# Designing an antibody Fv against a ParE-like toxin

The target is a ParE-like toxin domain-containing protein from Cyanobacteriota.

Target sequence: MKSFATADFWKAYAELSPEIKEQAQKAYQLWQENSLHPSLHFKKVGKNLWSARISGGYRALALKSGDDYYWIWIGNHDEYESFLN

Starting Fv, numbered sequentially along each chain: VH: EVQLVQSGAEVKKPGESLKISCKGSGYSITRRYIGWVRQMPGKGLEWMGYINIYSSKARYSEKFKVQVTISADKSISTAYLQWSSLKASDTAMYYCARDLTIISANQPEDVWGQGTLVTVSS VL: DIVMTQTPLSLSVTPGQPASISCRSSQSLLDIFGINFLHWYLQKPGQSPQLLIYEASNRFSGVPDRFSGSGSGTDFTLKISRVEAEDVGVYYCMQEFGPTETFGQGTKVEIK

Computed backbone of the complex, before any changes:
Amino acid sequence: MKSFATADFWKAYAELSPEIKEQAQKAYQLWQENSLHPSLHFKKVGKNLWSARISGGYRALALKSGDDYYWIWIGNHDEYESFLN
Amino acid sequence: EVQLVQSGAEVKKPGESLKISCKGSGYSITRRYIGWVRQMPGKGLEWMGYINIYSSKARYSEKFKVQVTISADKSISTAYLQWSSLKASDTAMYYCARDLTIISANQPEDVWGQGTLVTVSS
Amino acid sequence: DIVMTQTPLSLSVTPGQPASISCRSSQSLLDIFGINFLHWYLQKPGQSPQLLIYEASNRFSGVPDRFSGSGSGTDFTLKISRVEAEDVGVYYCMQEFGPTETFGQGTKVEIK
């Protein structure tokens, strides 16, 4: 299981405050150790689309391809909702 | 099918304002950004900046951040590039383009508008 | 902004001969996942730019296999194994790593 990030992910990441960036780094470390950790709420939310919780107001999205995950976006809950349907 | 359609060519005088548009069609779950590229006559491509259509947050290259305004209207999937006071040196072709995205088969999308020629003559 | 430097700026090639274009960046384009955010575009006369190679070495759909990209970090190369008449145009490298994208100066390829 490998993961990668797209240019769009890094653009979204660059918009985050330092506090949220730190939370994202911690969430990624936790995901690498155990993607099923309860605090991540790592779950399928669409065809090949997976969601992880960064904090109460922030999420990250990945596309699954085979056994690999491509992180395509990170941001606040309002924009997250626009990806769902 | 994802497409970007730009507004038509413009002929202007120095000092006039101008707003050109780039309308997107087709949905891509991974693509929220539209960028603007300038090409002066006989010159190379210059990236001007981009905008997140959903949030309306724009970023500019250092060269262009005081020269233009990039904006968006997400309700019609349209990005804009505008000048408050045109100069002869703004004469150029202007393209919009979507950012590259890796989708599950490593097949990015390569989507450019057709270009908008802006001519500013004194 | 990340500065992208292309060499040569102009290239005149006999049909069927190879061509090579270098692109260097002022800082590494390699992310923590091992992806180089460096792309190659071709602008044919009178057309919008078109993607040839993405992420340093991947050919875009429909691009002939005579085009190849290589390199990592700050040094990248586009090679055309046998130049054809349809390959005429200006080639650009472009980085998508920094906060804002930048293009190289372009390399004009002509048939002599």

Every structure and outcome here is a computed prediction, and none comes from measurement.

## Heavy Arg59Glu + light Phe33Trp

What happens when a charge reversal in CDR-H2 accompanies a larger ring in CDR-L1?

Predicted binding is much weaker, so the starting Fv remains the working design. Heavy Arg59 only grazes target Ala14 and Glu15, while light Phe33 nestles against target Ser3, Phe4, Ala5, Trp10 and Tyr28. The variant has no reliable modelled complex. Glutamate may repel target Glu15, and tryptophan may crowd its site, but their effects cannot be separated.

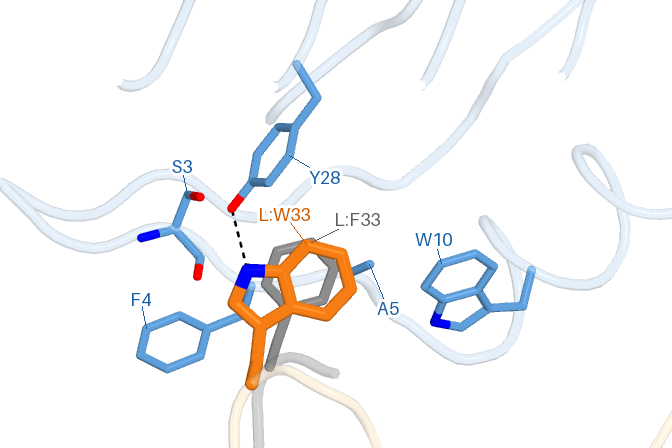
Light Phe33Trp, with the old side chain gray, the new one orange, and target Ser3, Phe4, Ala5, Trp10 and Tyr28 blue. In every panel, a dashed line is a polar contact in that particular model; the discussion ignores those that don't recur across predictions.

## Heavy Tyr33Phe

Does removing the hydroxyl from heavy Tyr33 in CDR-H1 matter?

Predicted affinity is essentially unchanged, and the working design keeps tyrosine. Both rings rest against Asp8 and Lys11 on a target helix, suggesting that the ring does most of the work.

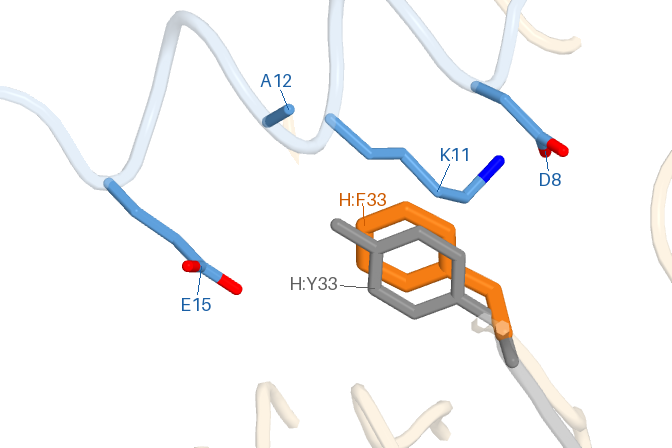
Heavy Tyr33Phe beside target Asp8, Lys11, Ala12 and Glu15.

## Heavy Asn106Lys + light Phe33Trp

How does tryptophan at light 33 fare alongside a lysine in CDR-H3?

The pair is expected to reduce affinity and is set aside. Heavy Asn106 makes only glancing contact with target Tyr70, and the variant cannot be placed with confidence. Both tryptophan variants lose ground, which casts suspicion on the bulkier ring, though neither tests it alone.

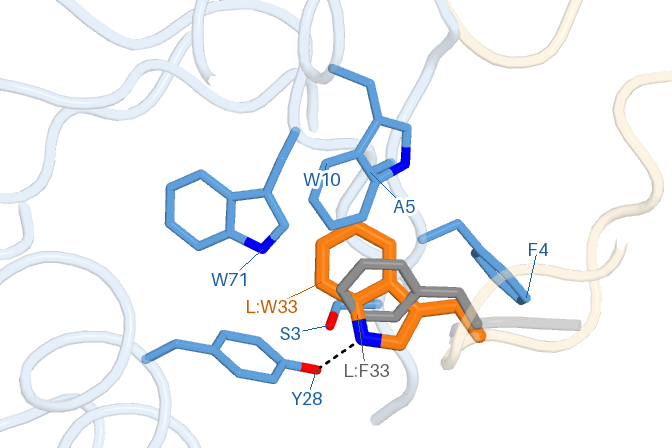
Light Phe33Trp among target Ser3, Phe4, Ala5, Trp10, Tyr28 and Trp71.

## Heavy Arg32Pro + light Phe33Leu

What follows from putting proline in CDR-H1 and leucine in CDR-L1?

This variant is a far poorer predicted binder and is dropped. In the working design, heavy Arg32 hydrogen-bonds to target Ser82, including its backbone, and lies against target Phe83. Proline cannot donate those bonds, and leucine lacks the broad, flat face of light Phe33. Either loss could matter, but the new contacts are uncertain.

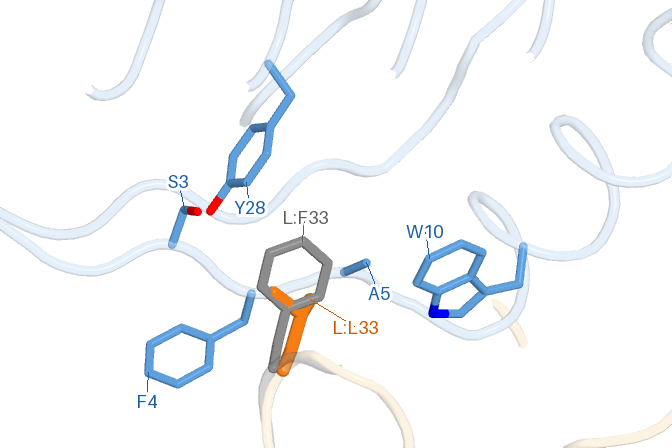
Light Phe33Leu overlaid on the working design's pose, near target Phe4, Trp10 and Tyr28.

## Heavy Asn52Tyr

What does exchanging a small amide for tyrosine do at heavy 52 in CDR-H2?

The change is predicted to diminish binding sharply, so asparagine stays. Its amide forms a hydrogen bond with Glu79 on a target helix. No dependable pose emerges for tyrosine, whose long ring probably cannot put a donor in the same place.

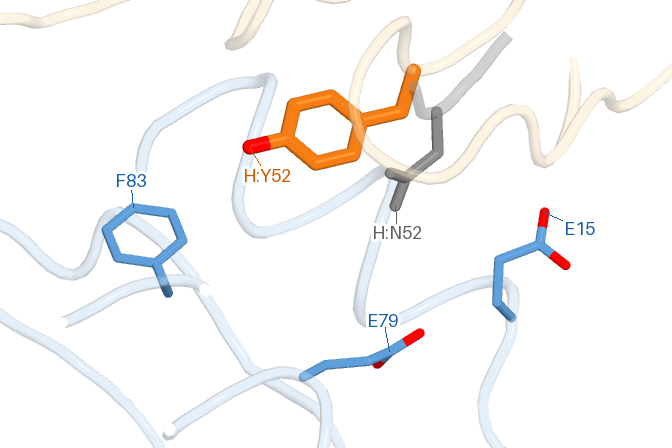
Heavy Asn52Tyr with target Glu15, Glu79 and Phe83.

## Light Asp31Met

How does hydrophobic methionine compare with aspartate at light 31 in CDR-L1?

Predicted binding is far weaker, and the change is discarded. Light Asp31 both touches target Trp10 and hydrogen-bonds to it, presumably at the indole NH. Methionine is a poor acceptor, a plausible cause, although the variant's placement is unresolved.

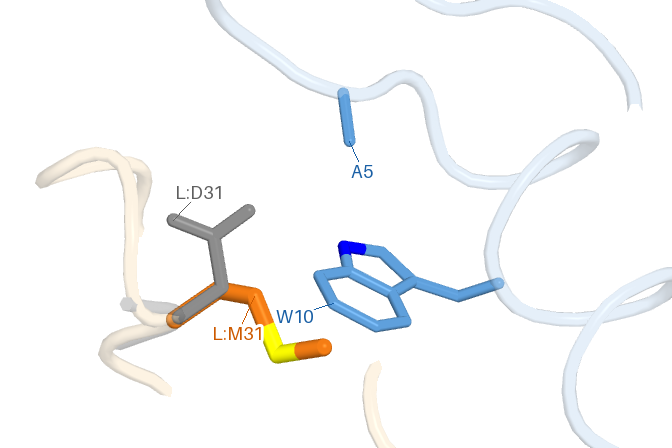
Light Asp31Met superimposed on the working design's pose, beside target Ala5 and Trp10.

## Heavy Tyr33Asp

What if the ring at heavy 33 gives way to a short acid?

Aspartate is expected to reduce affinity greatly, so tyrosine remains. There is no trustworthy pose to inspect, but aspartate would give up the ring's coverage of target Asp8 and Lys11 and might repel the former. Since phenylalanine is tolerated, aromatic surface seems to matter here.

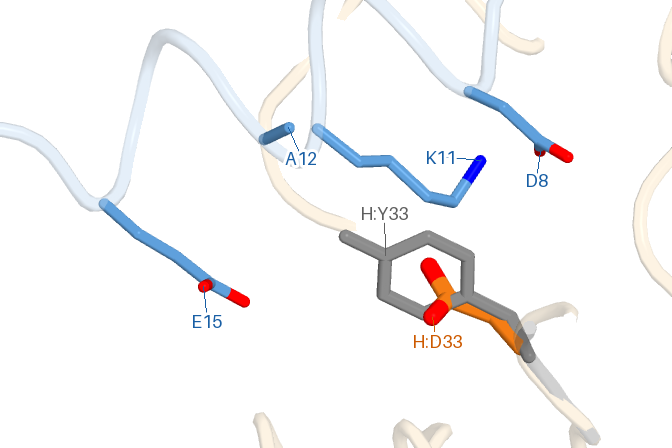
Heavy Tyr33Asp placed on the working design's pose, with target Asp8, Lys11, Ala12 and Glu15.

## Heavy Leu100Tyr

What is the effect of replacing leucine with tyrosine at heavy 100 in CDR-H3?

The variant is a better predicted binder and becomes the working design. Leucine only brushes target Asp8, and tyrosine has no persistent target contact. Elsewhere, heavy Arg32 gains a salt bridge to target Glu79 and loses its bond to the backbone of target Ser82. The benefit may therefore be indirect, perhaps through loop positioning.

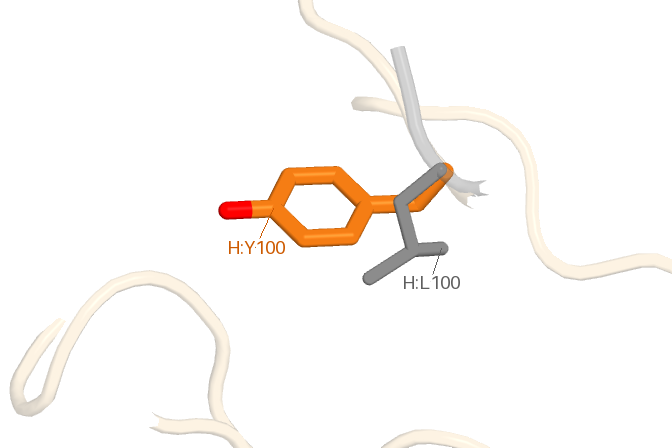
Heavy Leu100Tyr, with no target residue near enough to draw.

## Heavy Tyr33Lys + light Phe33Ile

How does the Fv respond when these two rings become lysine and isoleucine?

Predicted binding is much weaker, and both rings are retained. Heavy Tyr33 at this stage also hydrogen-bonds to the backbone of target Ala12. Lysine there might repel target Lys11, while branched isoleucine may fit poorly between the target's aromatic residues. With two changes and no credible pose, neither idea is established.

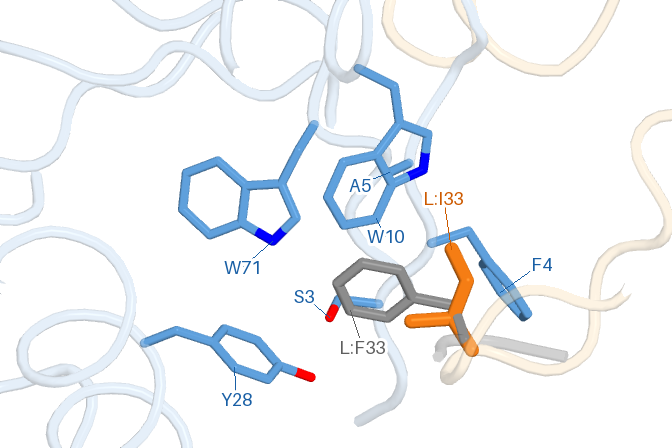
Light Phe33Ile overlaid on the working design's pose, among target Phe4, Trp10, Tyr28 and Trp71.

## Heavy Arg32Ser + heavy Arg98Asn

What comes of trading arginines in CDR-H1 and CDR-H3 for small, neutral side chains?

Together they are predicted to diminish binding greatly, and neither is kept. Heavy Arg32 reaches target Glu79, Ser82 and Phe83, and serine could not preserve its salt bridge. Heavy Arg98 has no lasting target contact but might support its loop. The variant's pose is unreliable, and either change could be responsible.

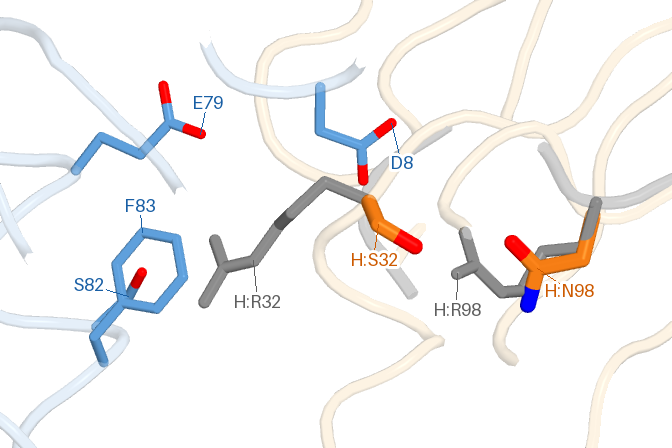
Heavy Arg32Ser + heavy Arg98Asn mapped onto the working design's pose, with target Asp8, Glu79, Ser82 and Phe83.

## Light Ile32Gln

Does a polar glutamine at light 32 in CDR-L1 make a difference?

Expected affinity stays about level, so isoleucine is left in place. Both side chains lean on target Trp10, suggesting that glutamine's methylene groups supply enough nonpolar surface. Light Phe33 loses contact with target Ser3 at no evident net cost.

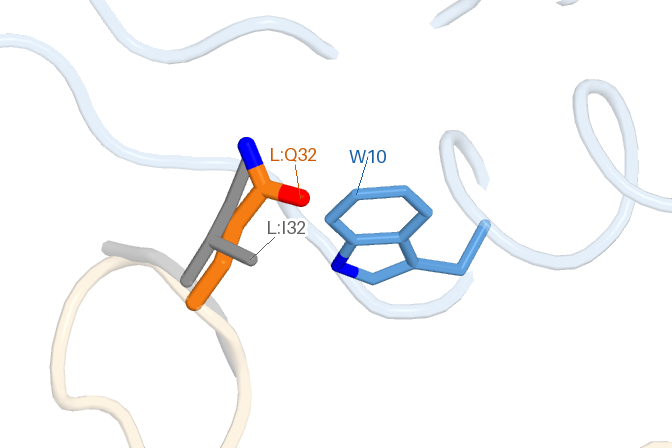
Light Ile32Gln next to target Trp10.

## Light Ile35Val

What does trimming one carbon from light Ile35 in CDR-L1 do?

It leaves predicted binding much the same and is not adopted. Isoleucine sits against Phe4 on a target strand, whereas valine scarcely reaches it, so this contact appears to contribute little.

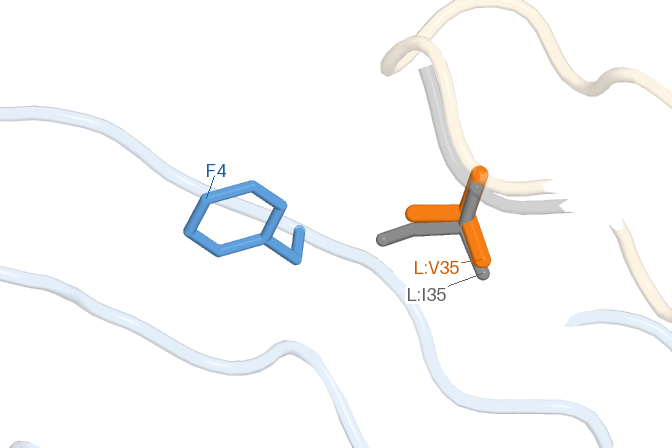
Light Ile35Val next to target Phe4.

## Light Pro99Ala

How does alanine compare with proline at light 99 in CDR-L3?

Alanine is expected to enhance affinity and joins the working design. Proline has no consistent contact with the target, while alanine just skims target Trp10 and Ala14. Such faint contacts hardly explain the gain; a freer backbone may help the loop settle.

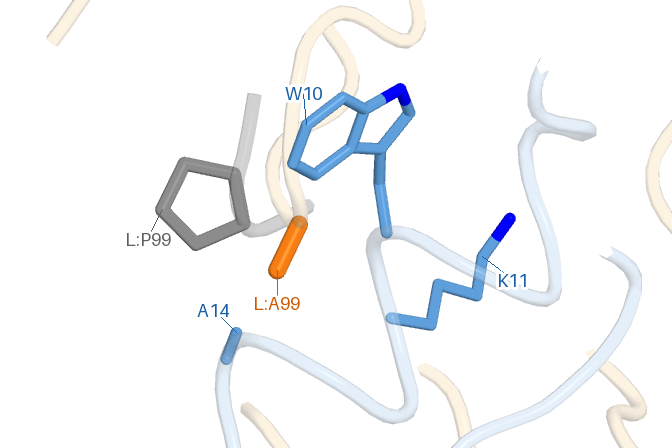
Light Pro99Ala near target Trp10, Lys11 and Ala14.

## Heavy Ile102Ser + light Phe33Tyr

What happens with serine in CDR-H3 and an added hydroxyl on the light 33 ring?

The result is a poorer predicted binder, and the working design stands. Heavy Ile102 rests on target Tyr70, a contact that serine loses. Light Tyr33 keeps the same target neighbours as phenylalanine, but light Asp31 no longer packs against target Trp10. Lost packing at either site could account for the decline.

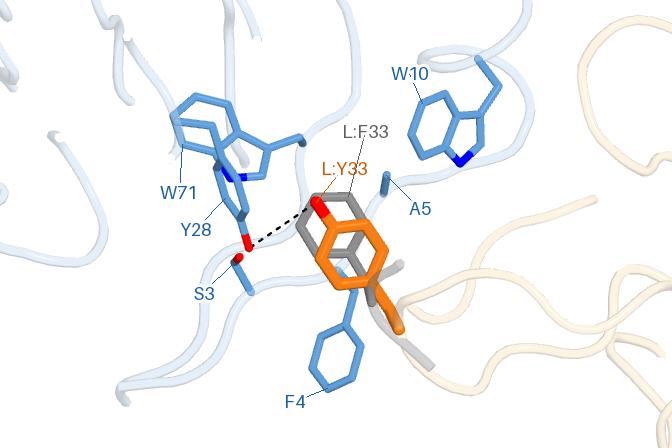
Light Phe33Tyr among target Ser3, Phe4, Ala5, Trp10, Tyr28 and Trp71.

## Light Ile32Gln + light Ile35Thr

What if both CDR-L1 isoleucines turn polar, as glutamine and threonine?

The pair is predicted to boost binding, and both changes are carried forward. Light Gln32 preserves the contact with target Trp10 and adds a hydrogen bond to target Gln25, while light Thr35 has only a marginal hold on target Phe4. Heavy Ile102 gains contact with target Thr6, although salt bridges from heavy Arg31 to target Asp8 and from heavy Arg32 to target Glu79 disappear. Glutamine alone makes little difference, so threonine may help it reach its new partner or contribute independently.

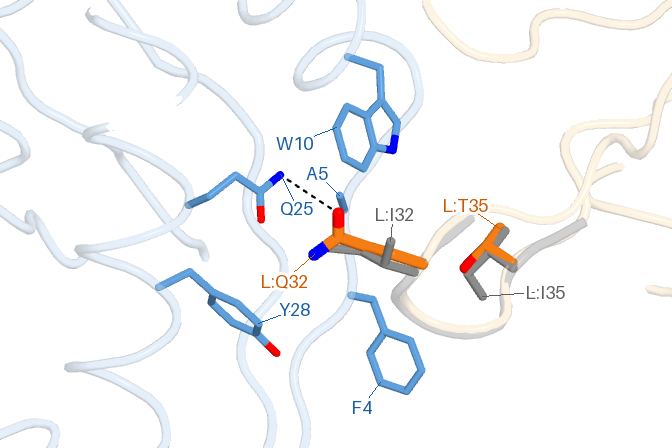
Light Ile32Gln + light Ile35Thr with target Phe4, Ala5, Trp10, Gln25 and Tyr28.

## The resulting design

The best design carries heavy Leu100Tyr + light Ile32Gln + light Ile35Thr + light Pro99Ala. Its predicted binding is far stronger than that of the starting Fv, and its interface is modelled with confidence.

Final sequence: VH: EVQLVQSGAEVKKPGESLKISCKGSGYSITRRYIGWVRQMPGKGLEWMGYINIYSSKARYSEKFKVQVTISADKSISTAYLQWSSLKASDTAMYYCARDYTIISANQPEDVWGQGTLVTVSS VL: DIVMTQTPLSLSVTPGQPASISCRSSQSLLDQFGTNFLHWYLQKPGQSPQLLIYEASNRFSGVPDRFSGSGSGTDFTLKISRVEAEDVGVYYCMQEFGATETFGQGTKVEIK

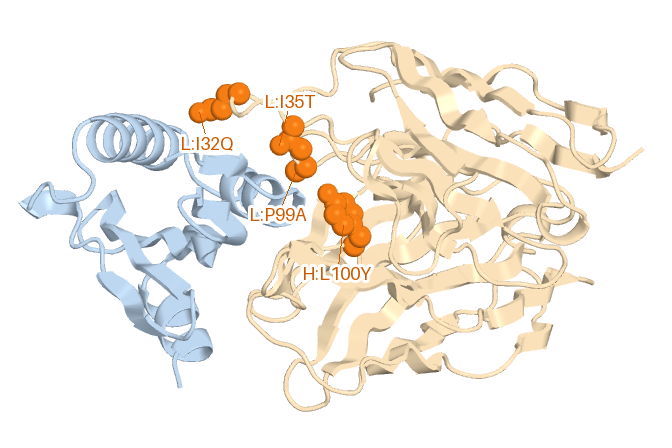
The whole final complex, with the target pale blue, the binder pale orange and side chains that differ from the start as orange spheres.

## What this target wants from a binder

The predictions favor aromatic packing and well-placed polar groups around target Trp10. Light Phe33 and Phe37 lie against it, light Asp31 hydrogen-bonds to it, and light Gln32 touches it while bonding to target Gln25. At target Lys11, the models pair rings, heavy Tyr33 and Tyr50, with salt bridges from heavy Asp99 and light Glu96 and Glu101. Of those five, only heavy 33 is varied, and tyrosine or phenylalanine suits it.

A compact donor, heavy Asn52, is favored opposite target Glu79. Heavy Arg32 and hydrophobic heavy Ile102 also look worth keeping, though neither is changed alone. The arginine's partners shift: in the final model it bonds to the backbones of target Asp8 and Ile72, while heavy Ile29 covers target Leu61, Ile72, Trp73 and Phe83.

The predictions argue against aspartate at heavy 33, tyrosine at heavy 52 and methionine at light 31. Replacing light Phe33 also looks risky, although every such variant carries a second change. They favor preserving these central contacts and adjusting their edges, with tyrosine at heavy 100, alanine at light 99, and glutamine and threonine together at light 32 and 35.